# A helical minibinder on a PWI domain-containing protein

The surface that the binder covers lies in the N-terminal half of its target, a PWI domain-containing protein from flowering plants (Mesangiospermae). It is formed by several helical segments and neighbouring loops, and it carries a mixture of aromatic, aliphatic and charged side chains. The binder is a 64-residue miniprotein built on two helices.

Target sequence: MSGGFFRGTSADQDTRFSNKQAKLLKTQKFAPELEHLVDMTKVKMDVMRPWIANRVTELIGLEDEVLINFIYGLLDGKDVNGKEVQISLTGFMEKNTGKFMKELWTLLLSAQKNSSGVPQQFLDAKEEETRKKKEESDRIADEIRRTRDKESRELEQEKLKKMLASAIIWVHVLYLKTAVGRRCK

Starting binder sequence: DEIAELEEQFEEKLERYRALRARLGGDGSDEKRRRLEDKEEWFYDALDELRRRRRERRRRRRRR

This is the structural model for those sequences.
Amino acid sequence: MSGGFFRGTSADQDTRFSNKQAKLLKTQKFAPELEHLVDMTKVKMDVMRPWIANRVTELIGLEDEVLINFIYGLLDGKDVNGKEVQISLTGFMEKNTGKFMKELWTLLLSAQKNSSGVPQQFLDAKEEETRKKKEESDRIADEIRRTRDKESRELEQEKLKKMLASAIIWVHVLYLKTAVGRRCK
Amino acid sequence: DEIAELEEQFEEKLERYRALRARLGGDGSDEKRRRLEDKEEWFYDALDELRRRRRERRRRRRRR
């Protein structure tokens, strides 16, 4: 038996990737975004966690808290390798893995570039939401004003109709009094 | 800590898969049984990865 074996490798256990995972690394397609390492210390995970939870739930059709927390655990450190993360998730996300990883890595690379640690896509979406809310608020205000103007005009028209009806009655009463008085004479 | 809690969560999920597999043993198809066995292997692989990352984190702390 050769004594050249290496017990020193057991701590890292890189050779313990299953034959399945090693084969997947060689044969699986990776989106171009995954060629880049991500420094998670530059990413504000507080904004990423809700997105990850919601997106995973949308893709697999149920909220799997264990899987979501596993993903959070994989996204740690200065040189996170997206290809290794995708391989780790393949058995859990199956057909959705590639789509999720492409979307995730696109956001992480963007967040890494921003001083805030927030993906630019999130900032752009918030700006668009604010603009839409202002437009909706302005539209509602215009509708309220139009309704009030219509009610004011209707009240004024009703007031004029009552004044005209009263004036006609007054003229009629006066005319009758004048006609009756002449005859008595 | 966080990794220990996650390991416990993974072990609980593995136990659920084992229970489901036992219920299918007499009535389930061989294909379903194989898929559950494959999932079990993925859980073990995930636990190994978490342990690797915990060791790497400890190593970085000591080098300070």

All structures and binding effects described here come from computation, with no measurement behind them. Each candidate is made from the running best and compared with it. That role first falls to the starting design, which has no reliable placement on the target, so its residues cannot be assigned partners.

## Candidate 1: D45N and E49Q

Two acidic residues on the binder's second helix become their amide counterparts, keeping their shape and losing their charge. The predicted effect is neutral. The placement remains uncertain, which suggests that removing these charges is not enough to seat the binder.

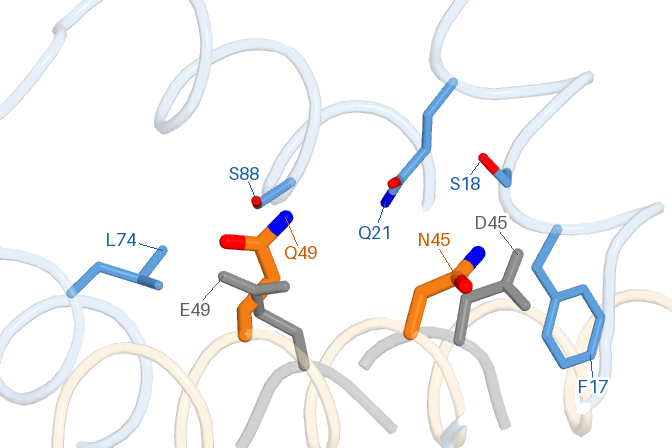
D45N and E49Q are shown near target F17, S18, Q21, L74 and S88, with old side chains in gray, new ones in orange and target residues in blue. The close-ups each come from a single predicted structure, whose polar contacts are dashed; the text follows the consensus of the predictions, so the two can differ.

## Candidate 2: K39N and R55I

These replacements remove two basic side chains from the second helix, neither with a known partner. Here the predicted effect is negative. No dependable binding mode emerges, so contacts cannot explain the decline.

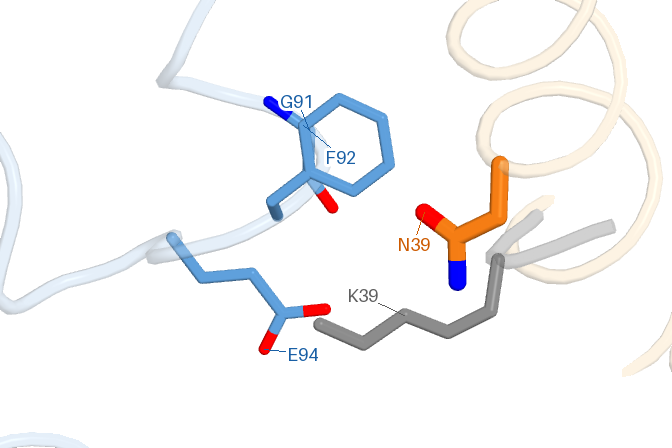
K39N is shown with target G91, F92 and E94.

## Candidate 3: D45E and R60M

The acid at binder position 45 grows by one methylene, and an arginine near the C-terminus becomes methionine. The pair has a negative predicted effect. With the binder still unsettled, neither replacement can be singled out as the cause.

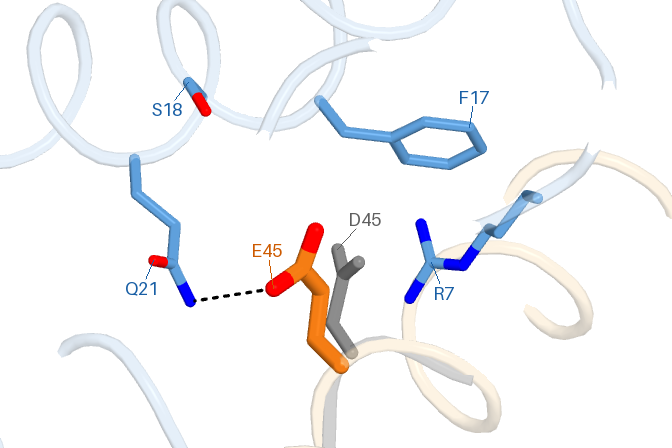
D45E is shown with target R7, F17, S18 and Q21.

## Candidate 4: W42A

A tryptophan on the second helix, as yet without an assigned partner, is cut back to a methyl group. The predicted effect is negative. Although the geometry remains uncertain, this single replacement suggests that the indole offers something useful, perhaps a broad surface to bury.

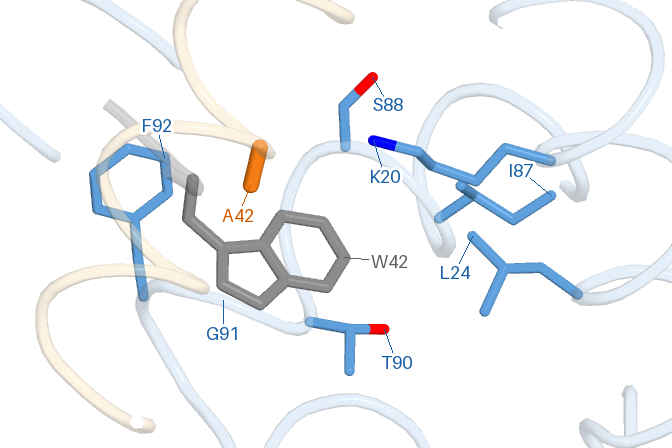
W42A is shown with target K20, L24, I87, S88, T90, G91 and F92.

## Candidate 5: F43E and R52K

An aromatic ring on the second helix gives way to an acid, while a nearby arginine becomes lysine. Together they have a negative predicted effect. There is again no trustworthy interface from which to read a reason.

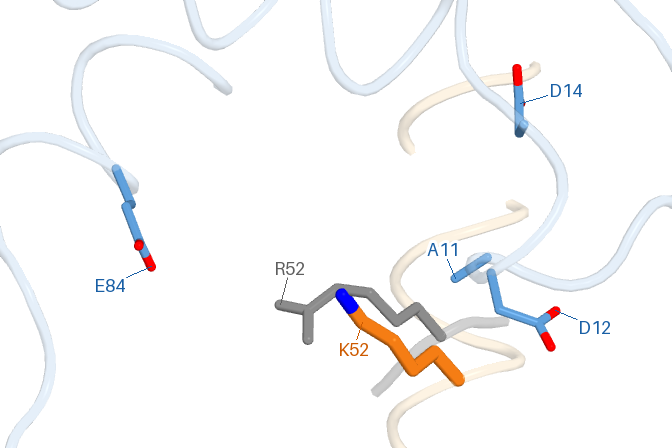
R52K is shown with target A11, D12, D14 and E84.

## Candidate 6: W42Y and F43W

Both binder positions stay aromatic, but the larger ring system moves from 42 to 43. The predicted effect comes out negative, and the binder finds no definite seat. This fits a preference for tryptophan at 42, although F43W could equally be responsible.

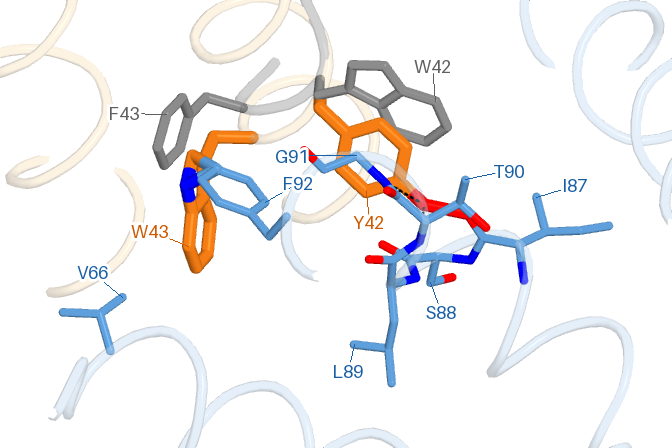
W42Y and F43W are shown with target V66 and the stretch from I87 to F92.

## Candidate 7: D38I and D48G

Two aspartates on the second helix, both without known partners, become isoleucine and glycine. For this pair the predicted effect is negative, and the placement stays unresolved. Glycine tends to weaken helices, which may contribute. The starting design remains the running best.

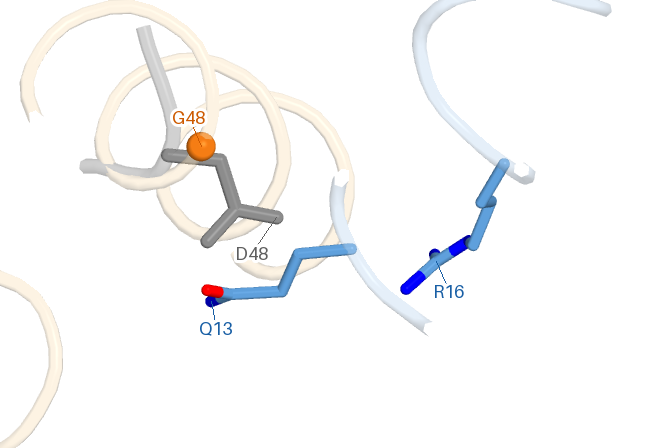
D48G is shown with target Q13 and R16.

## Candidate 8: F43Q and E49I

The second helix trades an aromatic residue for a polar one at 43 and an acid for a branched hydrocarbon at 49. Neither old residue has an assignable contact. The predicted effect is strongly positive, and both replacements are carried forward.

The binder now takes up a defined position. Its Q43 rests against target F92, and its I49 grazes target F70, L74 and S88. Isoleucine plausibly suits this largely nonpolar patch better than glutamate, whose charge is costly to bury, or the polar glutamine of candidate 1. Because the replacements arrive together, however, neither can claim the gain alone.

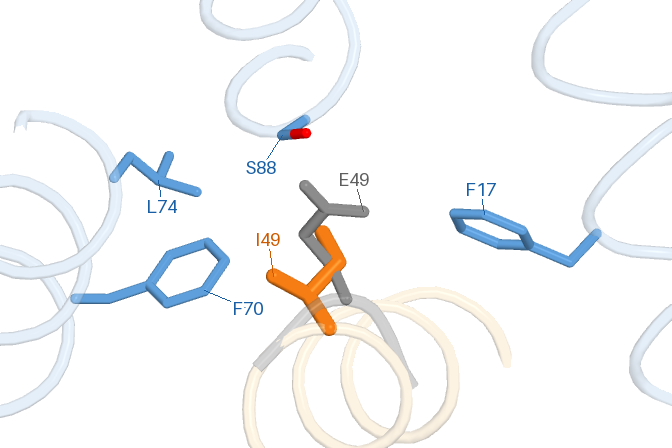
E49I is shown with target F17, F70, L74 and S88.

## Candidate 9: Q43R

Binder Q43, which lies against target F92, becomes a longer, positively charged arginine. The predicted effect is strongly negative. Arginine still meets F92, but the binder as a whole shifts. The added length or charge may be incompatible with the previous arrangement, even though the local contact survives.

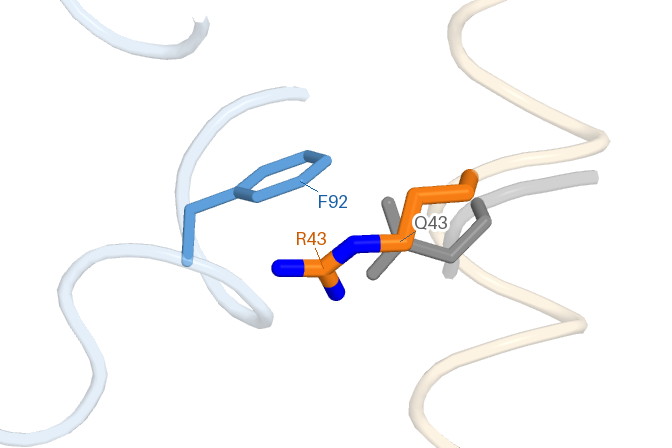
Q43R is shown with target F92.

## Candidate 10: D45P and A46M

Binder D45 touches target F17 and forms a salt bridge with target K20, while binder A46 nestles against target F70 and F92. Replacing them with proline and methionine has a strongly negative predicted effect, and the defined placement is lost.

Either replacement could be at fault. Proline removes the charge and interrupts the helix's backbone hydrogen bonding, and methionine may be too large for the space beside the two rings.

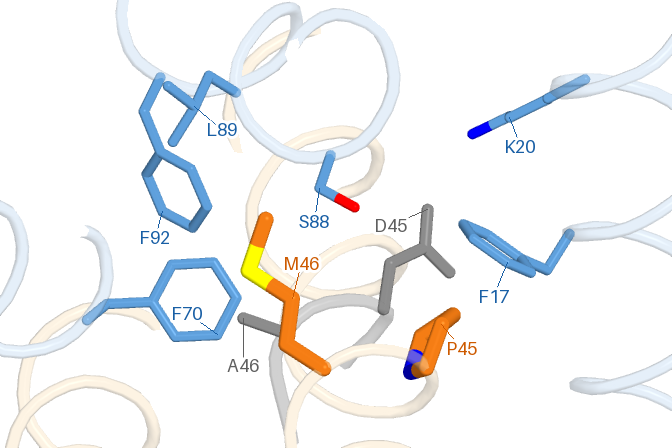
D45P and A46M are shown with target F17, K20, F70, S88, L89 and F92.

## Candidate 11: F10M and E41V

On the binder's first helix, F10 sits against target V66, F70 and F92. On its second, E41 pairs with target R16. With methionine and valine in their places, the predicted effect is sharply negative.

The binder no longer has a reliable position. A flexible methionine may fill the aromatic cluster less well than a ring, and valine cannot form a salt bridge, but the two losses cannot be separated.

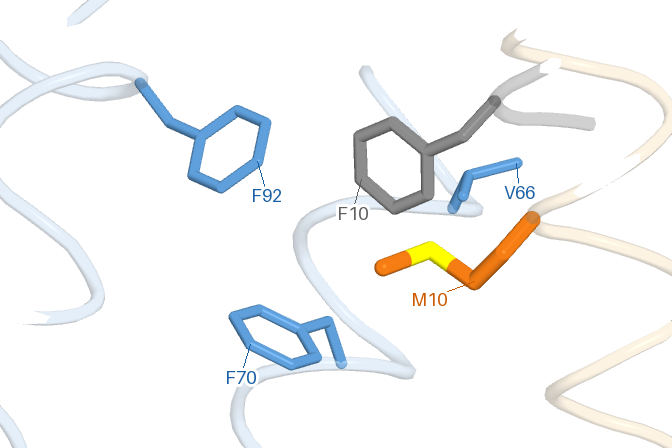
F10M is shown with target V66, F70 and F92.

## Candidate 12: Y44E

Binder Y44, which only brushes target Q13 and D14, becomes glutamate. The predicted effect is neutral, and tyrosine is retained. The glutamate makes no persistent contact with the target, so the ring's light contacts apparently contribute little in this design.

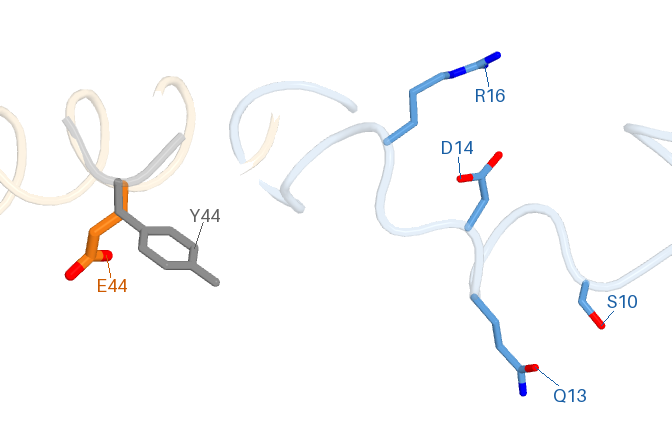
Y44E is shown with target S10, Q13, D14 and R16.

## Candidate 13: K39L and D48I

Two charged residues on the second helix become hydrophobic. Binder K39 makes only glancing contact with target E94, and binder D48 has no regular partner. The predicted effect is positive, and this candidate becomes the running best.

L39 finds no lasting contact, whereas I48 lies against target F17. Elsewhere, binder E40 and Y44 now meet target F6, and binder D45 gains a salt bridge to target R16. Covering F17 with a nonpolar side chain may help settle this part of the helix.

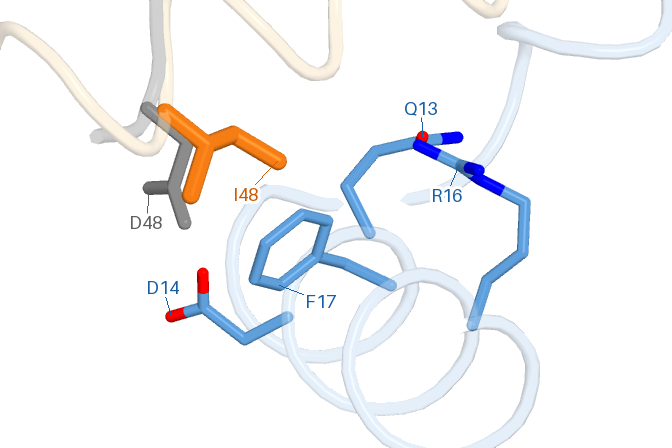
D48I is shown with target Q13, D14, R16 and F17.

## Candidate 14: L39K

Binder L39, which has no regular partner on the target, returns to lysine. This has a positive predicted effect and is carried forward. K39 now forms a salt bridge with target E94, an interaction unavailable to leucine and the likely source of the gain.

The new running best differs from the design of candidate 8 only by D48I. That replacement therefore earns the credit for the previous improvement, which came despite the leucine.

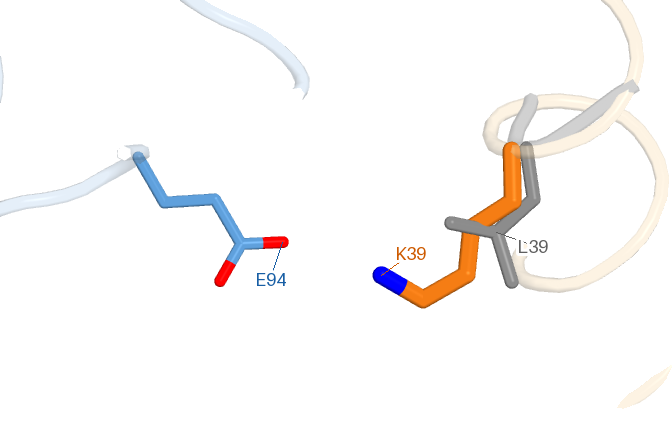
L39K is shown with target E94.

## Candidate 15: E37K

Binder E37 skims target F5 and F6, and the replacement reverses its charge. The predicted effect is neutral, so glutamate stays. Lysine makes no sustained contact, suggesting a peripheral position where the sign of the charge matters little.

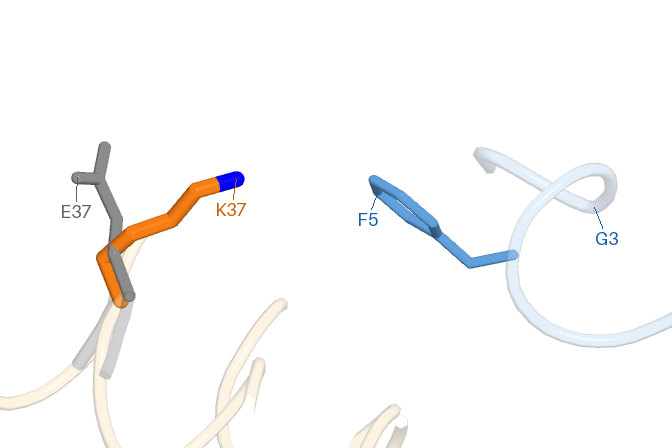
E37K is shown with target G3 and F5.

## Candidate 16: F10M and D45L

Binder F10 lies against target V66, F70 and F92. Binder D45 forms salt bridges with target R16 and K20 and also touches F17. Exchanging them for methionine and leucine has a strongly negative predicted effect.

M10 keeps only F70, L45 keeps only F17, and the binder shifts. Binder K13 also leaves target V66, binder W42 leaves target F92, and binder R52 loses its salt bridge to target D14. As in candidate 11, the ring at 10 and an acid facing the basic patch are removed together, so their separate importance remains uncertain.

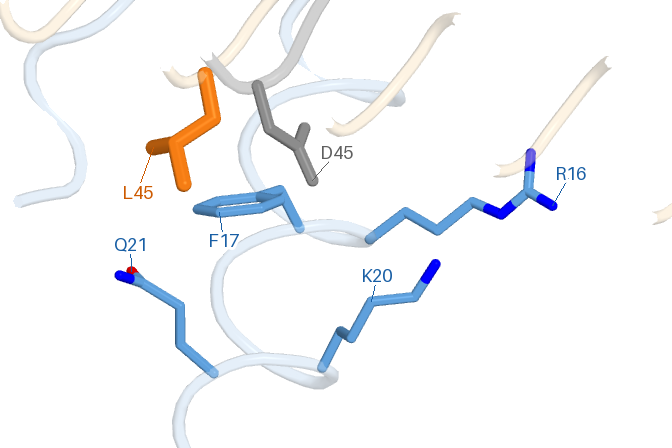
D45L is shown with target R16, F17, K20 and Q21.

## The resulting design

The overall best is candidate 14, which differs from the start by F43Q, D48I and E49I. Its predicted binding is far better than that of the start, and its interface is modelled with confidence.

Final binder sequence: DEIAELEEQFEEKLERYRALRARLGGDGSDEKRRRLEDKEEWQYDALIILRRRRRERRRRRRRR

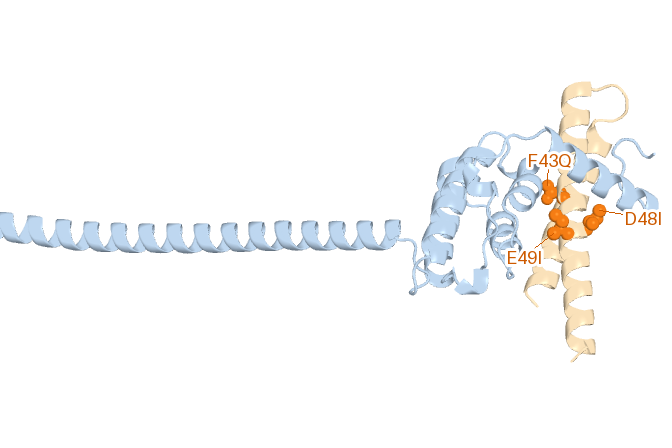
The whole complex is shown with the target in pale blue, the binder in pale orange and the side chains that differ from the start as orange spheres.

## What this target wants from a binder

The predictions favor a nonpolar core over target F17, V66, F70 and F92. From the binder's first helix, L6, Q9 and the aromatic F10 cover the region around V66 and F70. From the second, the large W42 spreads across target K20, L24, I87, S88 and T90 to F92, and the small A46 fits against F70 and F92. Binder I48 and I49 cover F17, while I49 and L50 reach F70. Glutamine is the favored residue among those tried at 43, though it never enters alone.

Around this core, the models favor complementary charges. Binder E41 and D45 face target R16 and K20, while binder K13, K39 and R52 pair with target D64, E94 and D14, respectively. Binder R53 adds a hydrogen bond to the backbone of target G73. Positions 37 and 44 appear more tolerant.

The predictions argue against alanine at 42, arginine at 43, leucine at 39 and a return to aspartate at 48. On the weaker evidence of paired replacements, they also discourage an acid at 49, losing the ring at 10 or the acids at 41 and 45, enlarging A46, and placing proline or glycine within the second helix.